Refining a nanobody against a DUF3303 protein

The surface covered by this nanobody combined a helical stretch with a neighboring strand, and hydrophobic side chains lay between them. It belonged to our target, a DUF3303 domain-containing protein from Alphaproteobacteria.

The target sequence: MNVFFHGTISAGFEVLKTRIEDHMAGEMGKWVSEYRLADLGDGEVMCAMNVTDMESFGSLISSPEEAQWDIDNGAKYKSYMMEEMQDG

The starting nanobody: DVQLVESGGGSVQAGGSLRLSCAASGKLSSNYVVGWFRQAPGKEREGVAAGIVLFGGFYYADSVKGRFTVSLDNAENTVYLQMNSLKPEDTALYYCAAWEGGDDYDFDDGNADYWGQGTQVTVSS

Here is the predicted structure of the unmutated complex.
């Protein structure tokens, strides 16, 4: 896993889950090999992803369509890069 | 406070190339969205390209896709716009823009938190 999202979604966890499943069935599935989604309650969510094509992934999530979806569903999140710790 | 300063504008014949630079006065946080907008005389300002700094990938307007490329130099805190195969319709004032986070980002609305002064690009037939 190399990308992590933490945030809230006013429309609720199931809406986010369905959106991610739809994306994985589409073009995002070409650039993300696995993900784990967690429901923290009260609209709070976390998602870890293994992104294999960062440029294509970045282009998708920066699109006007994704920006509008976040607005329409009240999705607000912070993004993080993760690096697996290595033994010396 | 981030200040954005564009450079590299100028005049070129159709089919030519230009490279615009946008130097940021402060560090662009990884969660910032950065991008390029343009405004031709008598038209509304329109998005050219934008993306989240962290990921390094960019969304492009259909009118420039395949001809324009954005790149980042995190060490120099600079955003570039490489413009190839320029057309007269690309003539505009080009602005560098940044959002402090993705929550308010809107490619079509031009509601960025920070704007540069603009650099003129003129493409003649």
């Amino acid at each position: 896993m190399n990308v992590f999202f933490h945030g809230t979604i006013s429309a609720g966890f199931e809406v986010l889950k369905t959106r991610i499943e739809d994306h994985m069935a589409g073009e995002m599935g070409k650039w993300v090999s696995e993900y784990r989604l967690a429901d923290l309650g009260d609209g709070e969510v976390m998602c870890a992803m293994n992104v294999t094509d960062m440029e294509s992934f970045g282009s998708l999530i920066s699109s006007p369509e994704e920006a509008q979806w976040d607005i329409d569903n009240g999705a607000k999140y912070k993004s993080y890069m993760m690096e697996e710790m290595q033994d010396g | 406070d981030v200040q954005l300063v564009e450079s590299g504008g100028g005049s070129v014949q159709a089919g030519g190339s230009l490279r615009l630079s946008c130097a940021a006065s402060g560090k662009l946080s990884s969660n910032y969205v950065v991008g390029w907008f343009r405004q031709a005389p008598g038209k509304e300002r329109e998005g050219v390209a934008a993306g989240i700094v962290l990921f390094g990938g960019f969304y492009y307007a259909d009118s420039v896709k395949g001809r324009f490329t954005v790149s980042l130099d995190n060490a120099e805190n600079t955003v570039y716009l490489q413009m190839n195969s320029l057309k007269p319709e690309d003539t505009a004032l080009y602005y560098c823009a940044a959002w402090e986070g993705g929550d308010d980002y809107d490619f079509d609305d031009g509601n960025a938190d920070y704007w540069g002064q603009g650099t003129q690009v003129t493409v003649s037939s």

Every structure here was predicted, and every verdict on binding was computed from those models, not measured. Numbering ran sequentially along each chain, without an antibody scheme.

At the outset, the binder's CDR2 loop set Phe55 among the hydrophobic residues and made backbone hydrogen bonds to target Ser59 and Ser62. CDR1 reached the strand, while CDR3 met target Ser62, Pro64, Ala67 and Lys76. Each round edited the best design so far, the incumbent.

Round 1 put isoleucine in place of binder Leu54, which lay against target Ser79, Tyr80 and Met81. The edit was predicted to be harmless but offered no gain, so leucine stayed. Isoleucine still met Tyr80 and Met81, suggesting that either aliphatic shape suited the strand.

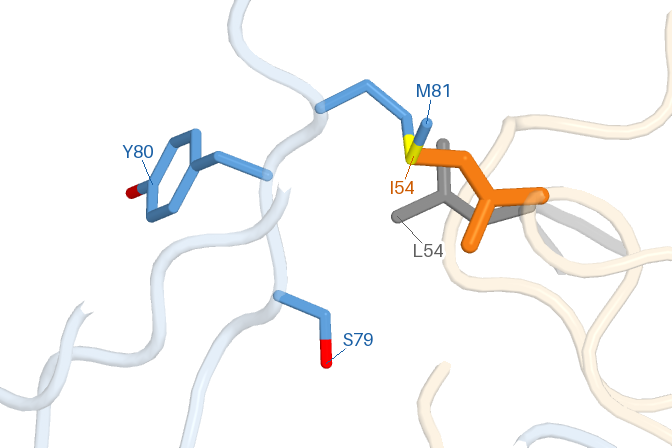
Isoleucine (orange) in place of Leu54 (gray), with target Ser79, Tyr80 and Met81 in blue. Throughout, dashed lines are the polar contacts of just the one model drawn; the text goes by what most predictions agree on, which may be fewer bonds.

Round 2 tried glutamine in place of Asn31, which hydrogen-bonded to the backbone of target Ser79, and valine in place of Phe55, which contacted target Val3, Phe5, Met54, Phe57, Ile61, Ser79 and Met81. The modelled interaction got far weaker. No reliable pose emerged. Valine may have underfilled the hydrophobic patch, or the longer glutamine may have missed the hydrogen bond.

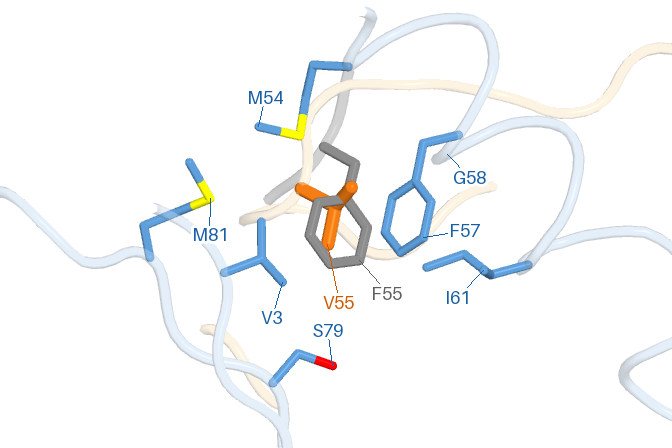
Valine in place of Phe55, with target Val3, Met54, Phe57, Ile61 and Met81.

Round 3 put proline in place of that same Phe55 and alanine in place of Gly57, which grazed target Glu55, Gly58, Ser59 and Ser62. The calculation strongly disfavored the pair and left the binder's placement uncertain. Losing the aromatic ring, constraining the loop or crowding the helix could each have been responsible.

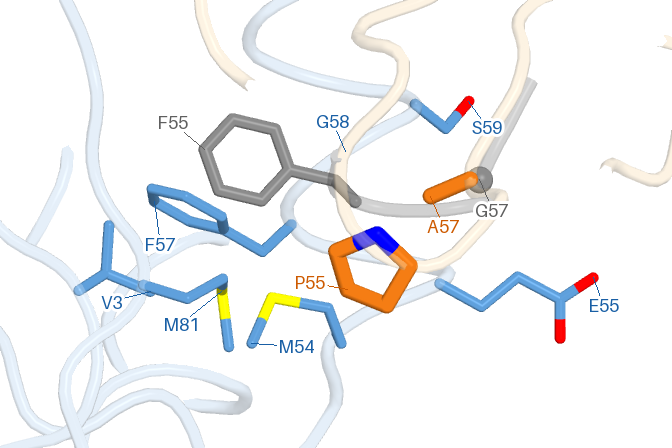
Proline in place of Phe55 and alanine in place of Gly57, near target Met54, Glu55, Phe57 and Gly58.

Round 4 combined serine in place of Tyr32, isoleucine in place of Leu54 and tyrosine in place of Asp104. Of the old residues, only the leucine, on the strand, touched the target consistently. The set was predicted to strengthen binding and became the incumbent.

The new Tyr104 lay against target Asp70, Ile71, Gly74 and Lys76. Ile54 kept the strand contacts, and binder Asn31 settled against target Lys78 and Ser79. A broad, neutral ring plausibly suited this spot better than a carboxylate near Asp70, though the round did not isolate that edit.

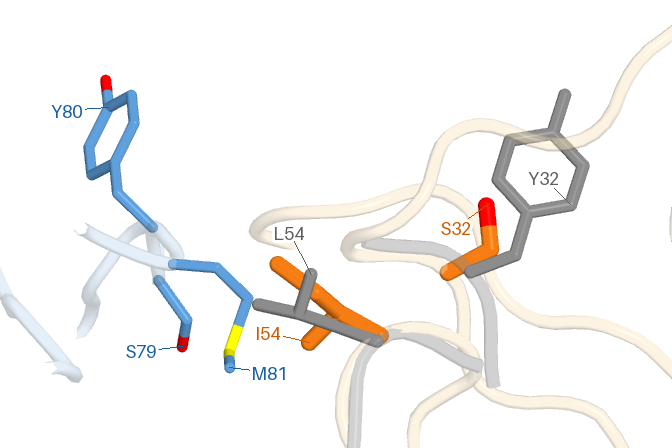
Isoleucine in place of Leu54 and serine in place of Tyr32, with target Ser79, Tyr80 and Met81.

Round 5 put valine in place of Gly57, the binder residue skimming the target helix. This was computed to be highly unfavorable, and no dependable complex resulted. As a lone edit, it suggested that the position had little room for a side chain, or needed a backbone shape that glycine adopts easily.

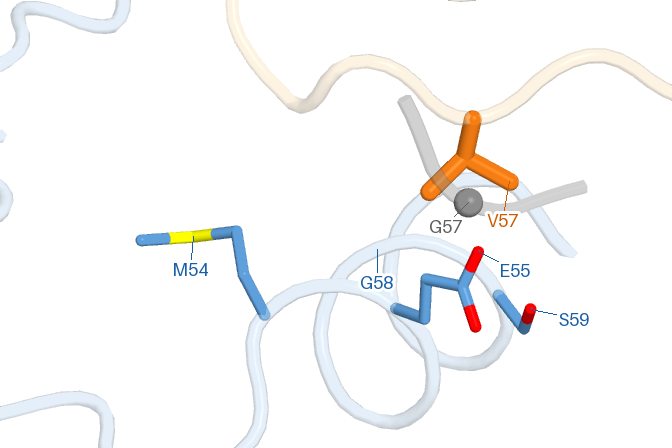
Valine in place of Gly57, beside target Met54, Glu55, Gly58 and Ser59.

Round 6 brought tyrosine in place of Phe55, in the hydrophobic patch, and serine in place of Asp106, which had no lasting contact. The modelled interaction got stronger, and both edits were carried forward.

Tyr55 kept most of the old ring's neighbors, lost target Phe5, gained target Gly58 and hydrogen-bonded to target Ser79. Tyrosine can cover nonpolar surface while offering a hydroxyl to a polar neighbor, which may explain the gain, but a contribution from Ser106 could not be excluded.

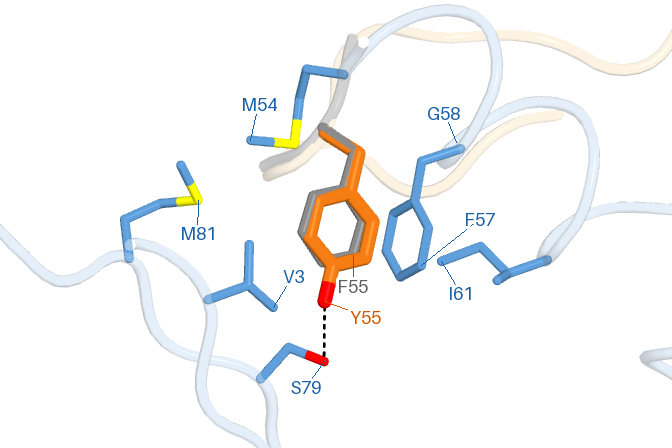
Tyrosine in place of Phe55, among target Val3, Met54, Phe57, Gly58, Ser79 and Met81.

Round 7 tried threonine in place of Asn31, asparagine in place of Tyr104 and phenylalanine in place of Tyr105. Asn31 and Tyr105 had hydrogen-bonded to the target backbone at Ser79 and Ser62, respectively, while Tyr104 met target Ile71, Gly74 and Lys76. The trio was predicted to weaken binding greatly. The pose was unresolved, perhaps because both hydrogen bonds and a ring's contacts were disturbed together.

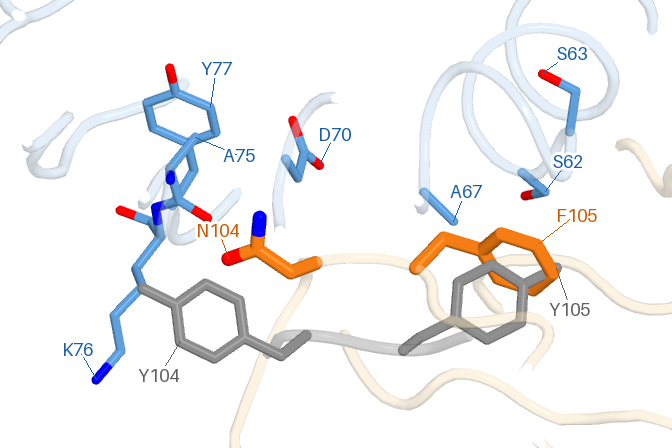
Asparagine in place of Tyr104 and phenylalanine in place of Tyr105, overlaid on the earlier pose near target Ser62, Ala67, Asp70 and Lys76.

Round 8 put asparagine in place of Tyr55, which covered the hydrophobic patch and bonded to target Ser79. The edit was predicted to be very harmful. Although no trustworthy contacts could be read, the result implied that a small hydrogen-bonding group was no substitute for the ring.

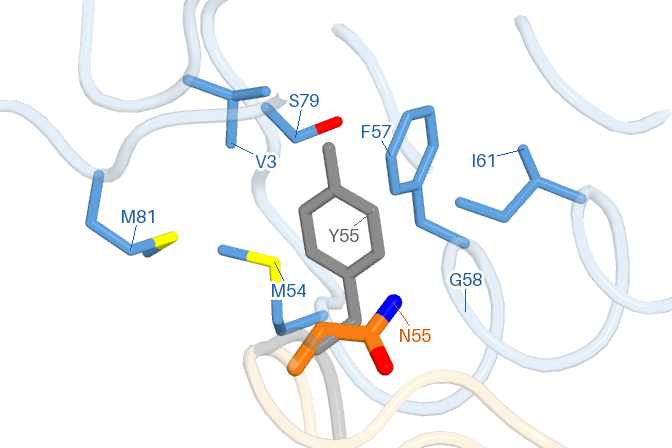
Asparagine in place of Tyr55, overlaid on the earlier pose with target Val3, Phe57, Ser79 and Met81.

Round 9 introduced glutamate in place of Gly56, which had no regular target partner, and glutamine in place of Asp108, which brushed target Pro64. The calculation heavily disfavored them. Gln108 still brushed Pro64, Glu56 lightly met target Met54 and Glu55, and binder Tyr105 lost its hydrogen bond to target Ser62. Repulsion between the glutamates, or a less flexible loop, may have shifted the fit.

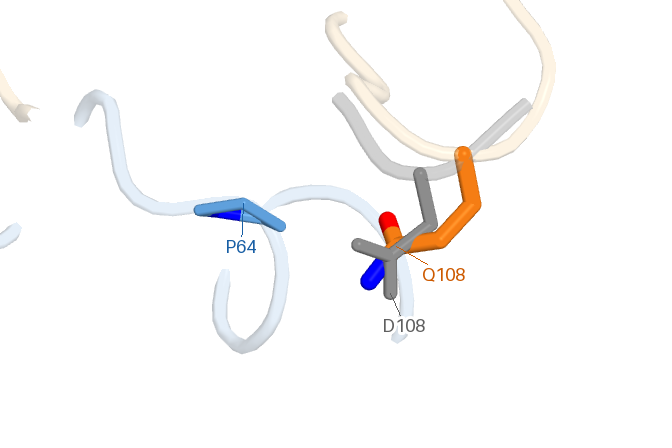
Glutamine in place of Asp108, next to target Pro64.

Round 10 put aspartate in place of Ser29, a CDR1 residue without persistent target contact. The edit was computed to be favorable and joined the incumbent. Asp29 made no steady contact either. Elsewhere, binder Tyr104 gained target Ala75, while binder Ile52 and Tyr55 lost target Ile61. These shifts did not clearly explain the gain.

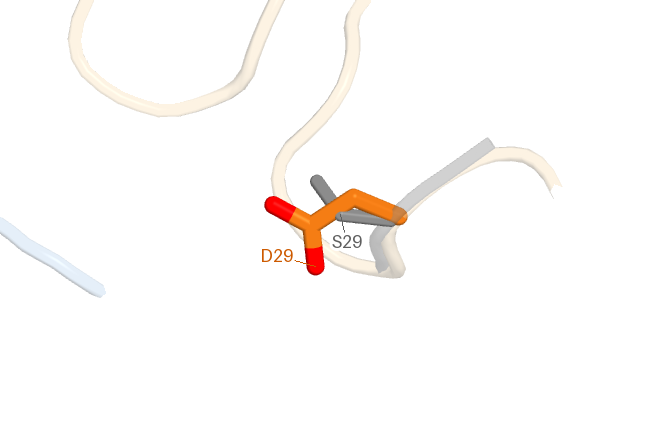
Aspartate in place of Ser29, with no target residue near enough to draw.

Round 11 tried serine in place of Asp109, which also lacked a steady partner. The modelled interaction was essentially unchanged, and the incumbent stood. Serine likewise stayed off the target, probably leaving the interface undisturbed.

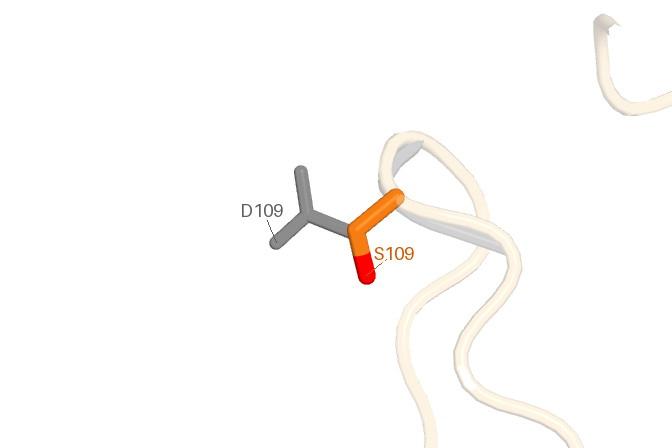
Serine in place of Asp109, with no target residue within drawing range.

Round 12 combined arginine in place of Ile54, histidine in place of Tyr55 and phenylalanine in place of Tyr59. The old residues had covered the strand, the hydrophobic patch and target Ser62 through Pro64, respectively. Predicted binding weakened sharply, with no settled pose. Making two nonpolar contacts more polar was a plausible cause, though the effects could not be separated.

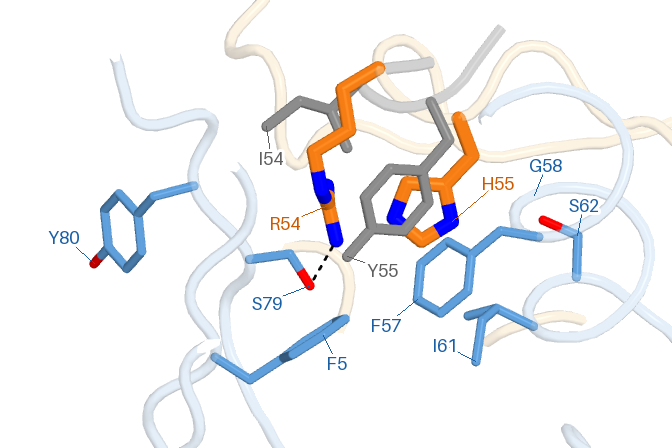
Histidine in place of Tyr55 and arginine in place of Ile54, with target Phe5, Phe57, Ile61, Ser79 and Tyr80.

Round 13 put proline in place of Gly57, beside the helix, and aspartate in place of Tyr104, which touched target Asp70, Ile71, Gly74, Ala75 and Lys76. This was computed to be very unfavorable, and the binder could not be placed reliably. Proline may have distorted CDR2, while aspartate removed the ring from CDR3.

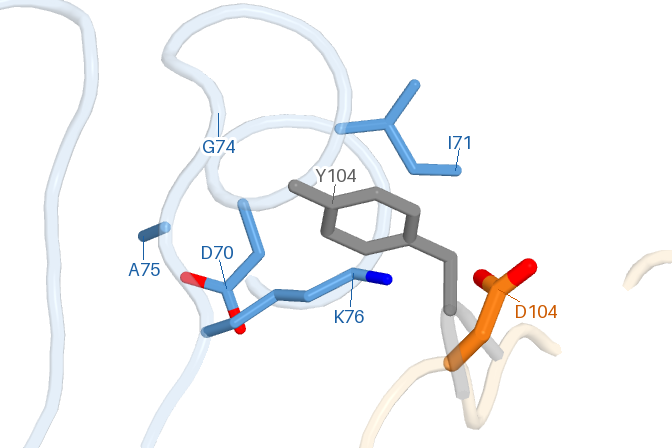
Aspartate in place of Tyr104, overlaid on the earlier pose beside target Asp70, Ile71 and Lys76.

Round 14 tried glycine in place of Ala50, serine in place of Gly51 and arginine in place of Tyr104. The two small residues had grazed target Ser62, and the tyrosine had covered the surface around target Ile71. The modelled interaction got much weaker, and its geometry was uncertain. Flexible, charged arginine may have replaced the ring poorly, or the base of CDR2 may have moved.

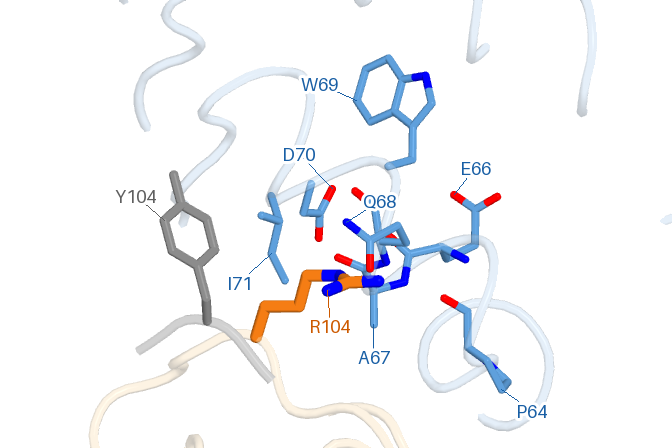
Arginine in place of Tyr104, overlaid on the earlier pose near target Glu66, Ala67, Asp70 and Ile71.

Round 15 brought valine in place of Gly51, threonine in place of Ile52 and glutamine in place of Tyr104. Gly51 had skimmed target Ser62, Ile52 had bonded to it through the backbone, and Tyr104 had rested by target Ile71. The set was predicted to be severely harmful and gave no credible pose. Added bulk at binder position 51 could have displaced that bond, compounding the loss of the ring.

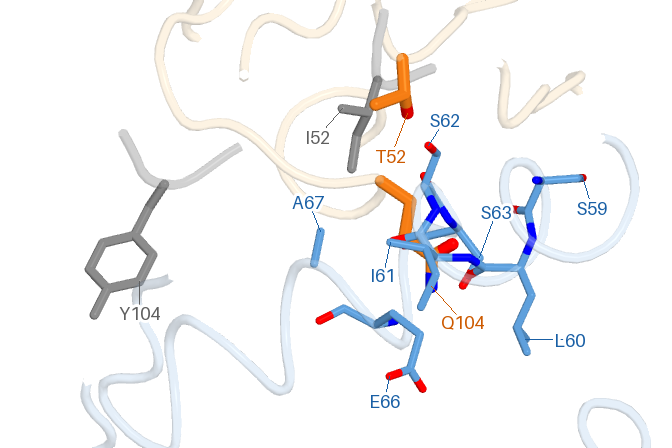
Glutamine in place of Tyr104 and threonine in place of Ile52, overlaid on the earlier pose with target Ser59, Ile61, Ser62 and Ala67.

Round 16 put tyrosine in place of Ile54, methionine in place of Phe58 and isoleucine in place of Tyr105. Ile54 had lain along the strand, Phe58 had made a backbone hydrogen bond to target Ser59, and Tyr105 had engaged target Ser62 and Ala67. The calculation strongly disfavored the combination. Without a dependable structure, crowding at the strand and loss of the Tyr105 hydrogen bond remained guesses.

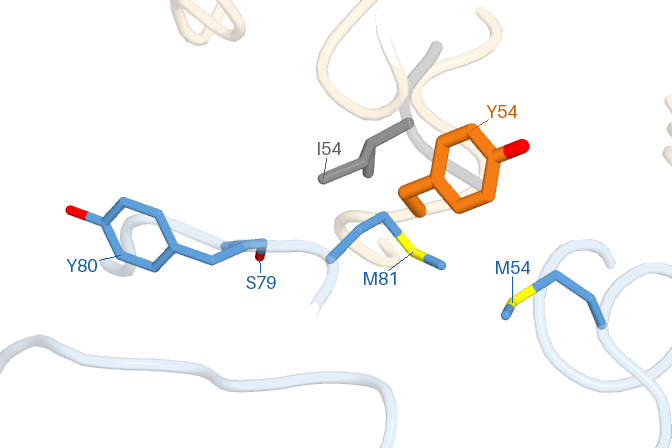
Tyrosine in place of Ile54, with target Met54, Ser79, Tyr80 and Met81.

Round 17 tried glycine in place of Tyr104, whose ring reached from target Asp70 to Lys76. The edit was predicted to weaken binding and was not kept. Glycine held no steady contact, supporting the inference that the tyrosine side chain itself contributed.

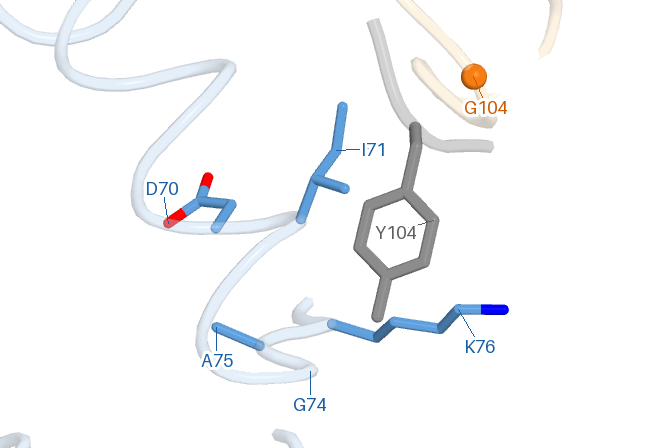
Glycine in place of Tyr104, with target Asp70, Ile71, Gly74, Ala75 and Lys76.

The best design overall was the incumbent from round 10, carrying Asp29, Ser32, Ile54, Tyr55, Tyr104 and Ser106. Its modelled interaction was far stronger than that of the start, and its interface was predicted with confidence.

Its sequence: DVQLVESGGGSVQAGGSLRLSCAASGKLDSNSVVGWFRQAPGKEREGVAAGIVIYGGFYYADSVKGRFTVSLDNAENTVYLQMNSLKPEDTALYYCAAWEGGDYYSFDDGNADYWGQGTQVTVSS

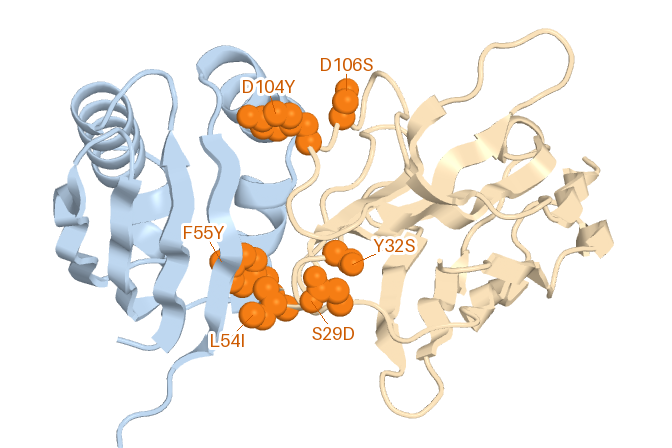
The final complex, with the target pale blue, the binder pale orange and the changed side chains as orange spheres.

So what did this target want from a binder? The predictions favored a large aromatic ring at binder position 55, over the hydrophobic patch, with tyrosine also bonding to target Ser79. They favored another tyrosine at 104, against target Ile71 and its neighbors, and accepted leucine or isoleucine at 54. Aspartate at 29 helped for reasons that stayed unclear.

Around these, binder Asn31, Tyr105 and the backbone at 52 and 58 supplied hydrogen bonds, while Tyr59 and Phe107 covered target Pro64, though none was tested alone. The calculations argued for keeping glycine at binder position 57 and avoiding small, nonaromatic side chains at 55 and 104. Less certainly, since those edits came in groups, they also warned against enlarging binder Gly51 or Gly56.